User: The target is the RNA polymerase sigma factor SigY from Eubacteriales, possibly just one domain of it: MNEDQLIKEAQNGNKSALNTLILNNYPILKGYVIKLTGNLDEASDVINDTVVKICVNINKYKPTGKFSTWIIAIATNVYRDSLKKRKRFVSIEGYDEASPTLIEDEVLTKMNYEEVMHILKELPYEKRTVFILKHYYNYKYEEIATILNCPIGTVRSRLHNCIKDILKKLEGGK

The starting minibinder is: MDEEVKKFLKEFKKASASNRREVQNKYFNKLSLDKQEKAVDILLKFKSESGYSSITDEEIDELA

Folding the sequences together gives this model.
């Protein structure tokens, strides 16, 4: 059953089709959220909340683009909202505290990006999200603007500023 | 063909950290946004793997 058929079945109440649809897209969702959060425990919470929102909102999905793009947009919104809650309650602790060191299979396969993840963690949310979507997921500027619900000119300026910030961090390395 | 990107990358890896600001001004800032993106993506790849000094000119020519 192809993805379009799974979507139609899930919208018609077929829970098995919905579960298959989520499972097929889970690697993309997980990879994105891990890059976005930089923390496996936080990533797990964002992923779980995103899956719930997919289930609740599947009837609202319109197949005007890739289903994965819709999932990525939901995950981005979930993460953004979690940052707002953190700022309200524990803004002084900051985002830069050390993560738990427990290693999972997925972490080992992604160690190539460890240094890059550190650089991205230092960026504000707006720059970090644009860079991840553009460079790791190859979304066009128009698609990024839709995912982030902002003007395309904002996407271009955030990416330009992000590139400069990253290069500044890279100039000191060996 | 991204000869401008190749030139920047080769100069960047040769430069010491103190000279990289000058390399950026001379070669990077004049690149279009798309070329700047490609250059930074390649630098991030080598930063995450082995560092800039390990990049060969042949690897740059293949990636750029």

Where do they meet?

Expert: The binder's helices lie against the target's C-terminal region, around nonpolar Phe131, Ile163, Ile166, Leu167 and Leu170, with charged Glu115, Lys134 and Glu171 nearby. All structures and binding outcomes here are computed predictions, not measurements. Residues numbered above 100 are the target's, and the rest are the binder's. Each step is made on, and compared with, the best design so far.

User: The first step changes glutamate 37 to lysine and serine 48 to valine. Glu37, in the third helix, forms a salt bridge with Lys134, hydrogen-bonds to Tyr141 and rests on Leu159 and Ile163. Ser48, in a loop, grazes Asn112 and Glu115. Worth it?

Expert: Probably not; binding is predicted to fall sharply, with no reliable pose. Lysine facing Lys134 could turn attraction into repulsion, though the replacements aren't tested separately here.

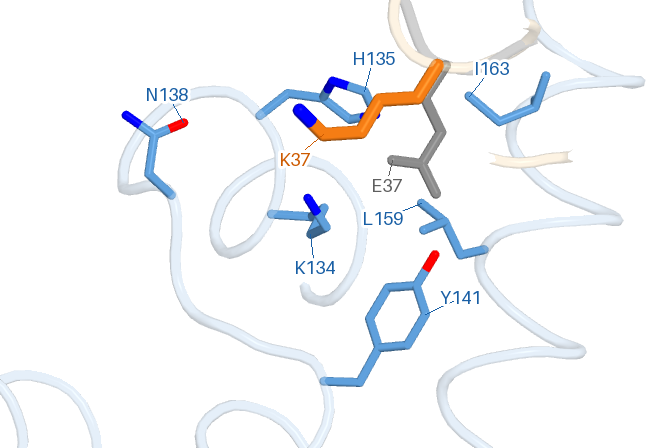
Glutamate 37 to lysine near Lys134 and Tyr141, overlaid on the earlier pose, with old side chains gray, new ones orange and target residues blue. Each close-up shows one of several predicted models, with close polar atoms joined by dashes; a bond that most other predictions lack is treated as absent in the text.

User: Is binding impaired by changing just that lightly touching serine 48 to asparagine?

Expert: No, it's predicted to be preserved. Asn48 rests against Asn112, but exchanging small polar side chains apparently adds little. The starting design stays.

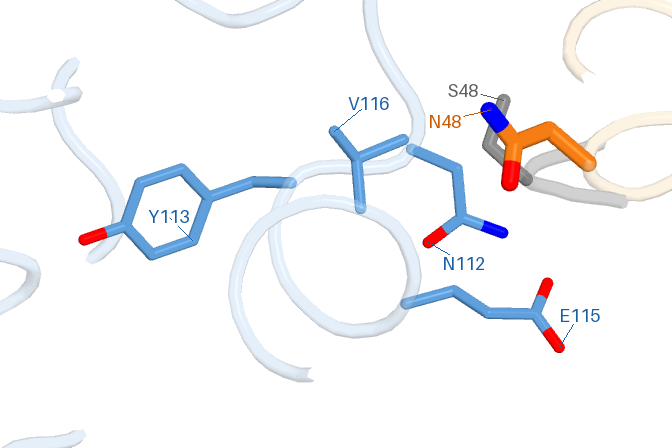
Serine 48 to asparagine near Asn112 and Glu115.

User: Leu44, in the third helix, contacts Phe131, Ile166 and Leu170, while the loop's Gly51 brushes Lys174. Is leucine 44 to phenylalanine with glycine 51 to tyrosine favourable?

Expert: No, it's predicted to be strongly unfavourable, and the placement becomes uncertain. Phenylalanine may crowd a space that suits leucine, or the loop may need glycine's flexibility.

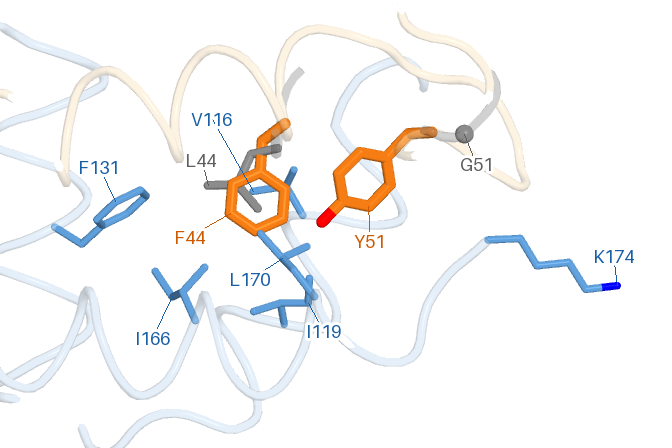
Leucine 44 to phenylalanine and glycine 51 to tyrosine, overlaid on the earlier pose near Phe131, Ile166, Leu170 and Lys174.

User: Glu49, in the loop, has no lasting target contact. Does glutamate 49 to proline make a better binder?

Expert: No, it's predicted to be about the same. Pro49 meets Glu115, and elsewhere Phe12 reaches Leu170, Arg20 bonds to Lys174's backbone and Leu44's backbone bonds to Asn112. Extra contacts need not mean a gain, and the replacement isn't kept.

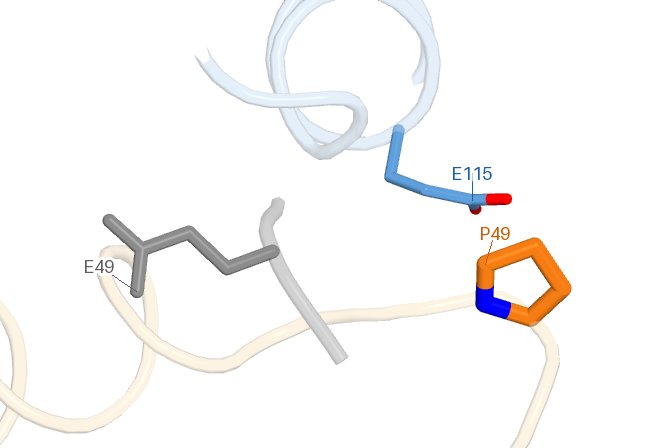
Glutamate 49 to proline beside Glu115, with the old binder overlaid on the new pose.

User: Arg21, in the second helix, forms a salt bridge with Glu171, and the loop's Lys47 lies against Glu115 and Leu170. What is the net effect of arginine 21 to asparagine with lysine 47 to isoleucine?

Expert: A predicted net loss, with no dependable pose. Each removes a positive charge beside a target glutamate, so either could be responsible.

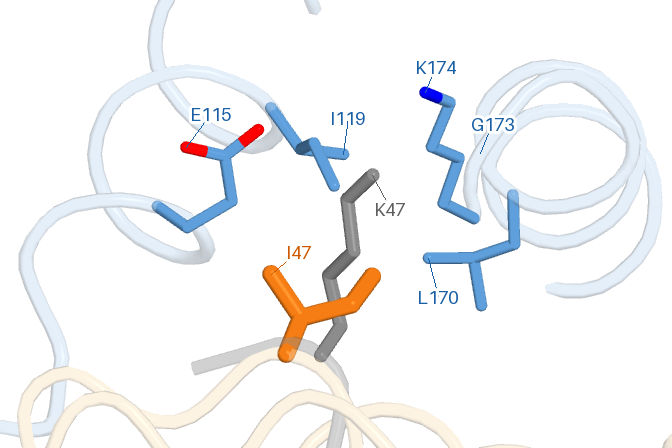
Lysine 47 to isoleucine, overlaid on the earlier pose near Glu115 and Leu170.

User: Val40, in the third helix, sits on Ile163 and Ile166, and Glu37 still pairs with Lys134. Does glutamate 37 to isoleucine with valine 40 to tryptophan leave binding unchanged?

Expert: No, predicted binding drops steeply, and no clear pose emerges. Isoleucine cannot make glutamate's polar bonds, and tryptophan may be too bulky for valine's place.

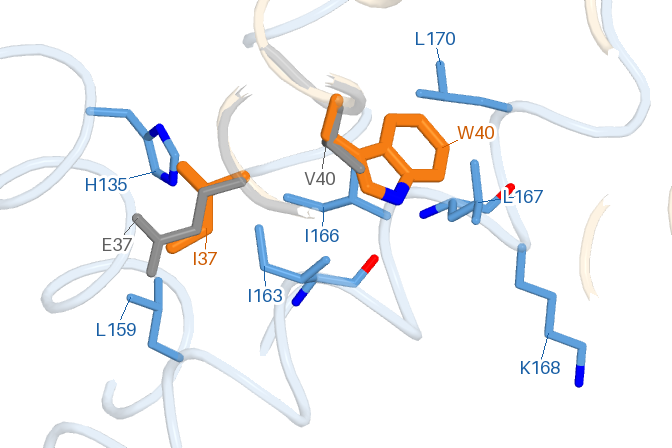
Valine 40 to tryptophan and glutamate 37 to isoleucine, overlaid on the earlier pose near Leu159, Ile163 and Ile166.

User: Phe28, in the second helix, covers Ile163 and Leu167, and Gly51 skims Lys174. Is phenylalanine 28 to tryptophan with glycine 51 to proline worth it?

Expert: Probably not; binding is predicted to fall, and the pose is doubtful. The larger ring may fit poorly, or proline may strain the loop.

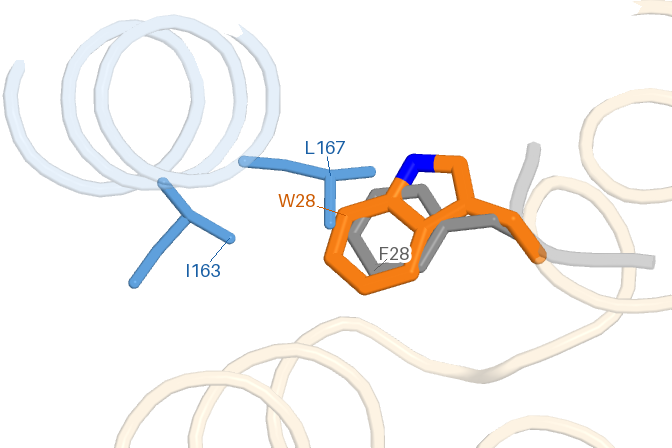
Phenylalanine 28 to tryptophan near Ile163 and Leu167.

User: Phe8, in the first helix, touches Leu167. Is binding impaired by phenylalanine 8 to lysine?

Expert: Yes, it's predicted to be severely impaired, with no trustworthy placement. A charge probably suits this nonpolar spot poorly, and the ring may also support the binder's own fold.

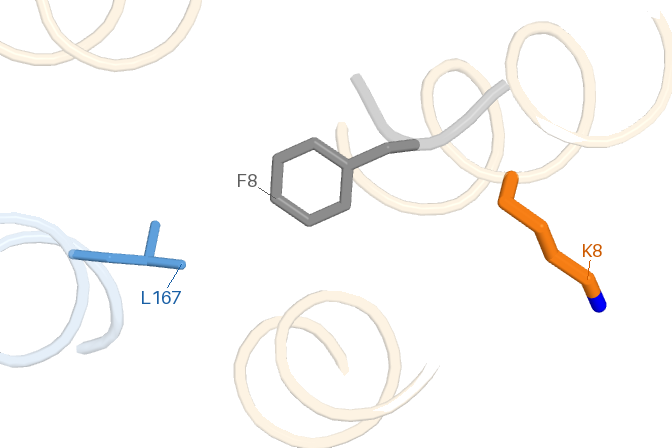
Phenylalanine 8 to lysine, overlaid on the earlier pose beside Leu167.

User: Back at Lys47, against Glu115 and Leu170, is lysine 47 to phenylalanine favourable?

Expert: No, it's predicted to be very unfavourable, again without a reliable pose. Lysine can lay its carbon chain on Leu170 while offering a charge to Glu115. Neither phenylalanine nor the earlier isoleucine can do both, which may explain the losses.

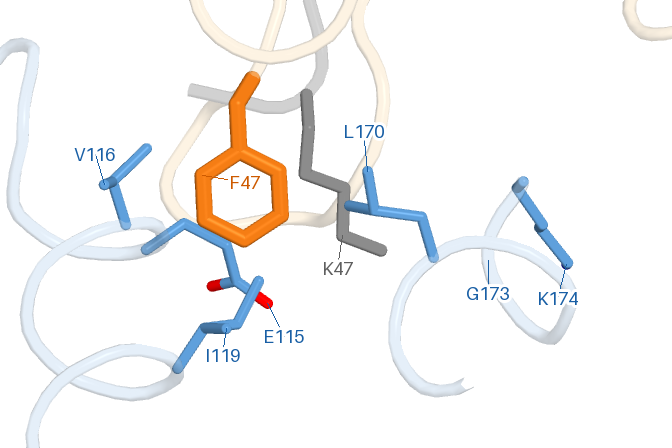
Lysine 47 to phenylalanine, overlaid on the earlier pose near Glu115 and Leu170.

User: Gln24, in the second helix, rests on Leu167 and hydrogen-bonds to Glu171. Does glutamine 24 to arginine make a better binder?

Expert: Yes, a much better one is predicted. Arg24 keeps the Leu167 contact and forms a salt bridge with Glu171, while Phe12 reaches Leu170. The new charge pairing seems to outweigh lying against the similarly charged Lys168. This becomes the best design so far.

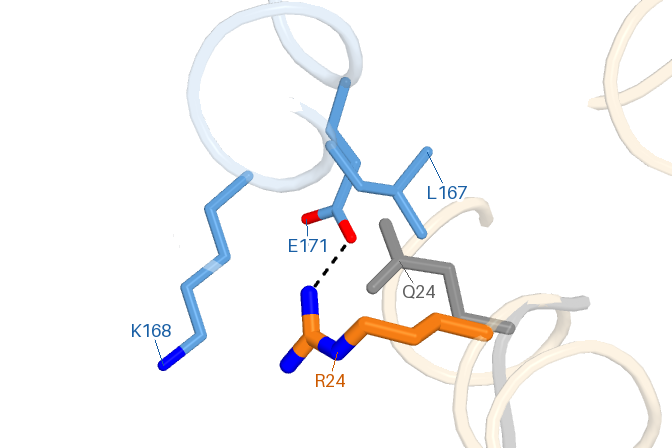
Glutamine 24 to arginine near Leu167, Lys168 and Glu171.

User: Arg20, in the second helix, hydrogen-bonds to the backbone of Glu171 and Gly173. Glu37 now bonds to Tyr141 and touches Leu159 and Ile163. What is the net effect of arginine 20 to glutamate with glutamate 37 to leucine?

Expert: A large net loss is predicted. Glu20 pairs with Lys174, but loses the backbone bonds and puts a negative charge beside Glu171. Leu37 contacts Phe131, Lys134 and Ile163 but cannot bond to Tyr141, and Val40 slips off Ile163. Repulsion or lost polar bonds could account for it.

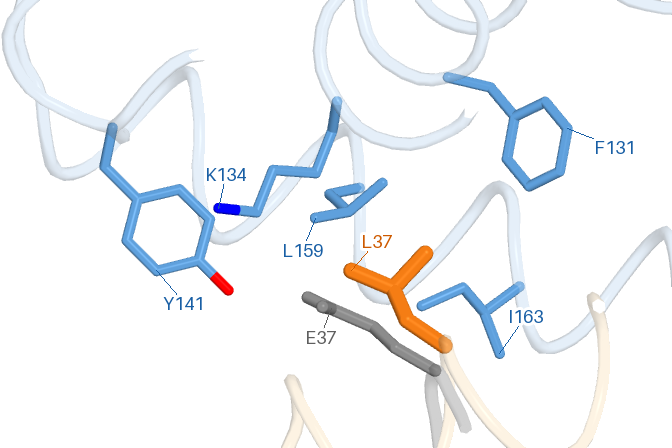
Glutamate 37 to leucine near Phe131, Lys134, Tyr141 and Ile163.

User: In the third helix, Leu33 leans on His160 and Asp41 hydrogen-bonds to His135. Does leucine 33 to aspartate with aspartate 41 to leucine leave binding unchanged?

Expert: No, predicted binding goes up. Asp33 hydrogen-bonds to His160, and Leu41 nestles against Phe131 and His135, although Phe28 leaves Ile163 and Glu37 loses its Tyr141 bond. Each new side chain plausibly suits its neighbours better, but their contributions can't be separated. Both are carried forward.

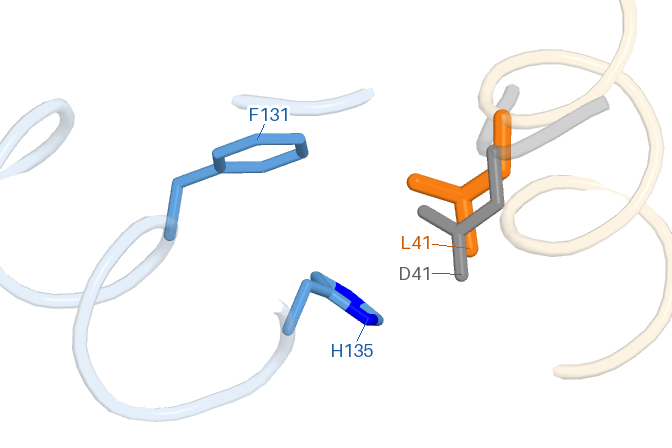
Aspartate 41 to leucine beside Phe131 and His135.

User: Ser48 now hydrogen-bonds to Asn112. The loop's Tyr52 bonds to the backbone of Leu170 and Lys174 and lies along those residues and Gly173. Is serine 48 to alanine with tyrosine 52 to phenylalanine worth it?

Expert: Not for binding; little change is expected. Ala48 only grazes Asn112 and Val116. Phe52 keeps the packing and the Lys174 backbone bond but not the bond to Leu170, which Leu43 also stops touching. Both hydroxyl groups appear dispensable, and neither replacement is kept.

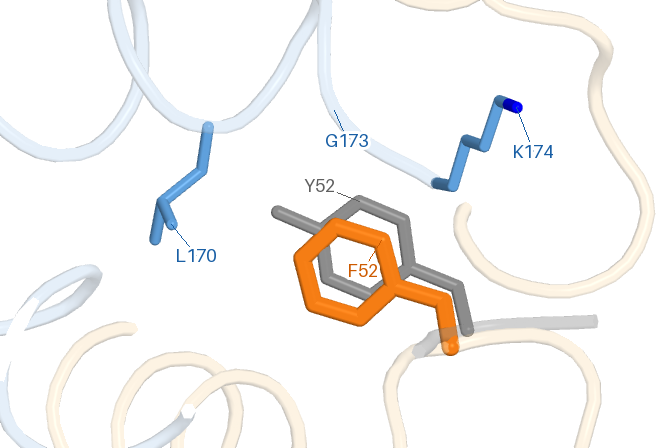
Tyrosine 52 to phenylalanine near Leu170, Gly173 and Lys174.

User: With Ser48 bonded to Asn112 and Glu49 just brushing it, is binding impaired by serine 48 to valine with glutamate 49 to proline?

Expert: Not at all; it's predicted to be enhanced. Val48 contacts Met111 and Asn112, and Pro49 meets Met111 and Glu115. The backbone at Leu44 and Lys45 bonds to Asn112 and Val40 reaches Leu167, while Tyr52 loses much of its contact. The loop seems to settle against Met111. Proline alone was neutral in an earlier design, so the gain may depend on valine or the combination. Both are kept.

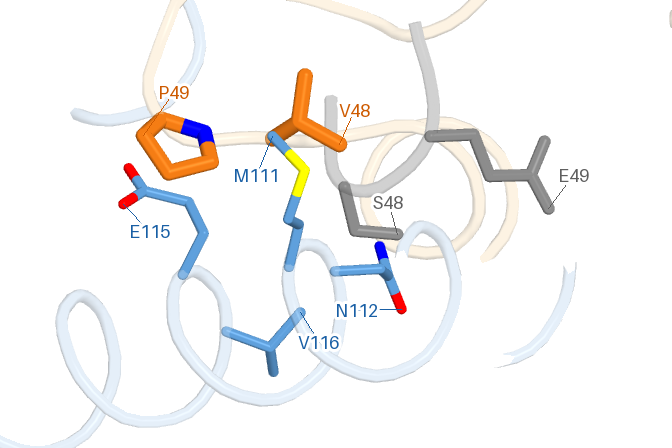
Serine 48 to valine and glutamate 49 to proline near Met111, Asn112 and Glu115.

User: Val40 now sits among Ile163, Ile166 and Leu167, and the loop's Ser50 skims Lys174. Is valine 40 to arginine with serine 50 to threonine favourable?

Expert: No, it's predicted to be highly unfavourable, with an uncertain pose. A long, charged side chain in that nonpolar patch is the likelier cause, though threonine isn't ruled out.

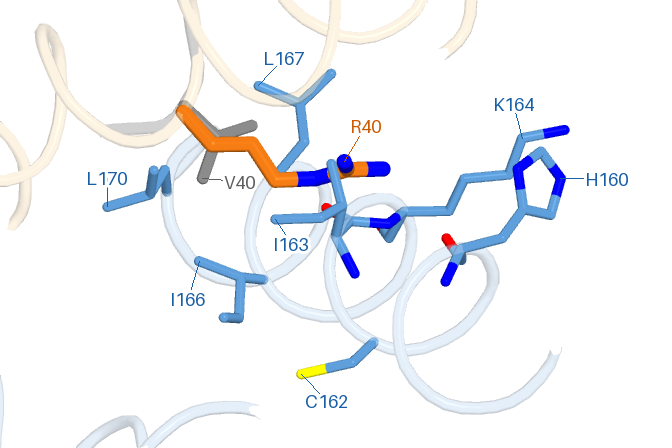
Valine 40 to arginine, overlaid on the earlier pose near Ile163, Ile166 and Leu167.

User: Phe12, in the first helix, spans Leu167, Leu170 and Glu171. Gln36, in the third, lightly touches His160, Ile163 and Lys164. Does phenylalanine 12 to leucine with glutamine 36 to histidine make a better binder?

Expert: No, a far worse one is predicted, without a dependable placement. Leucine may be too small to cover the same surface, but histidine could contribute too.

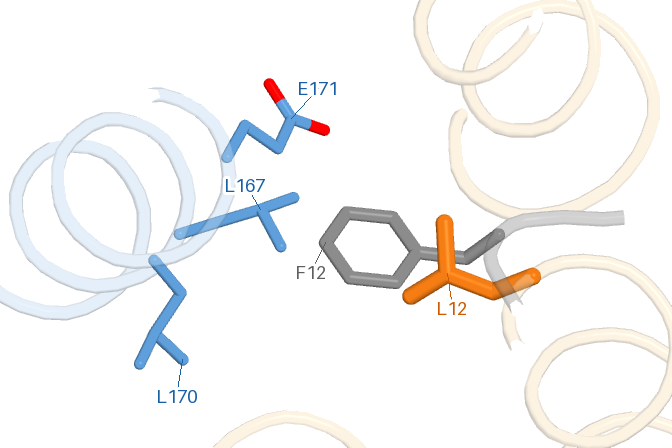
Phenylalanine 12 to leucine near Leu167, Leu170 and Glu171.

User: Leu43, in the third helix, rests on Leu170, and Val48 on Met111 and Asn112. What is the net effect of leucine 43 to aspartate with valine 48 to alanine?

Expert: A large predicted net loss, with no clear pose. Aspartate would put a charge against Leu170, and alanine may fall short of Met111. Alanine was tolerated earlier, but before the loop had that contact.

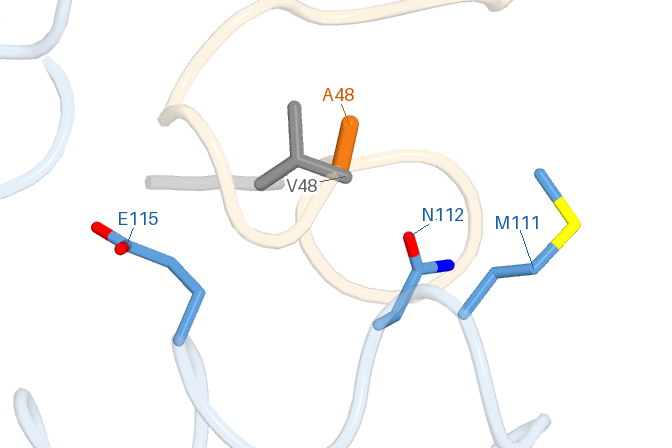
Valine 48 to alanine near Met111, Asn112 and Glu115.

User: Which design is best overall?

Expert: The one carrying Arg24, Asp33, Leu41, Val48 and Pro49. It has a confidently modelled interface and is predicted to bind far better than the start: MDEEVKKFLKEFKKASASNRREVRNKYFNKLSDDKQEKAVLILLKFKVPSGYSSITDEEIDELA

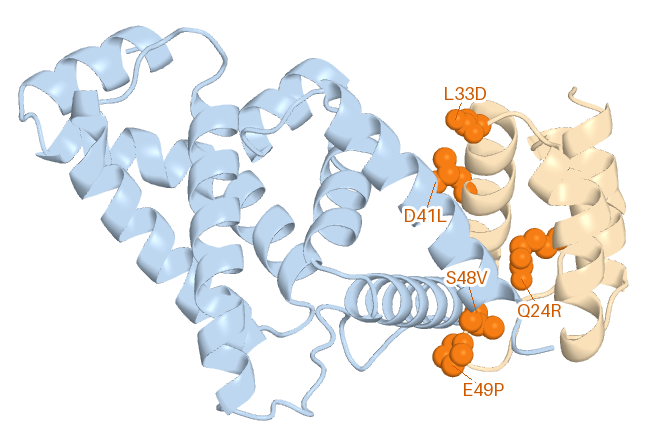
The final complex, with the target pale blue, the binder pale orange and side chains that differ from the start as orange spheres.

User: What does this target want from a binder?

Expert: The predictions favour a closely fitted nonpolar centre. The binder's Phe8, Phe12 and Phe28 cover the target's Leu167, while Val40, Leu41, Leu43 and Leu44 spread over Phe131, Ile163, Ile166 and Leu170.

Around that centre, they favour complementary polar groups: Arg24 at Glu171, the clearest single gain, Arg20 at the neighbouring backbone, Lys47 at Glu115, Asp33 at His160 and Glu37, now at His135. In the loop, Val48 with Pro49 suits Met111, while Tyr52's hydroxyl looks optional.

They argue against lysine at position 8 and phenylalanine at 47. With less certainty, because the replacements came in pairs, they also discourage charges at 40 or 43, bigger side chains at 28, 40 or 44, a smaller one at 12, and giving up Arg20, Glu37 or Gly51.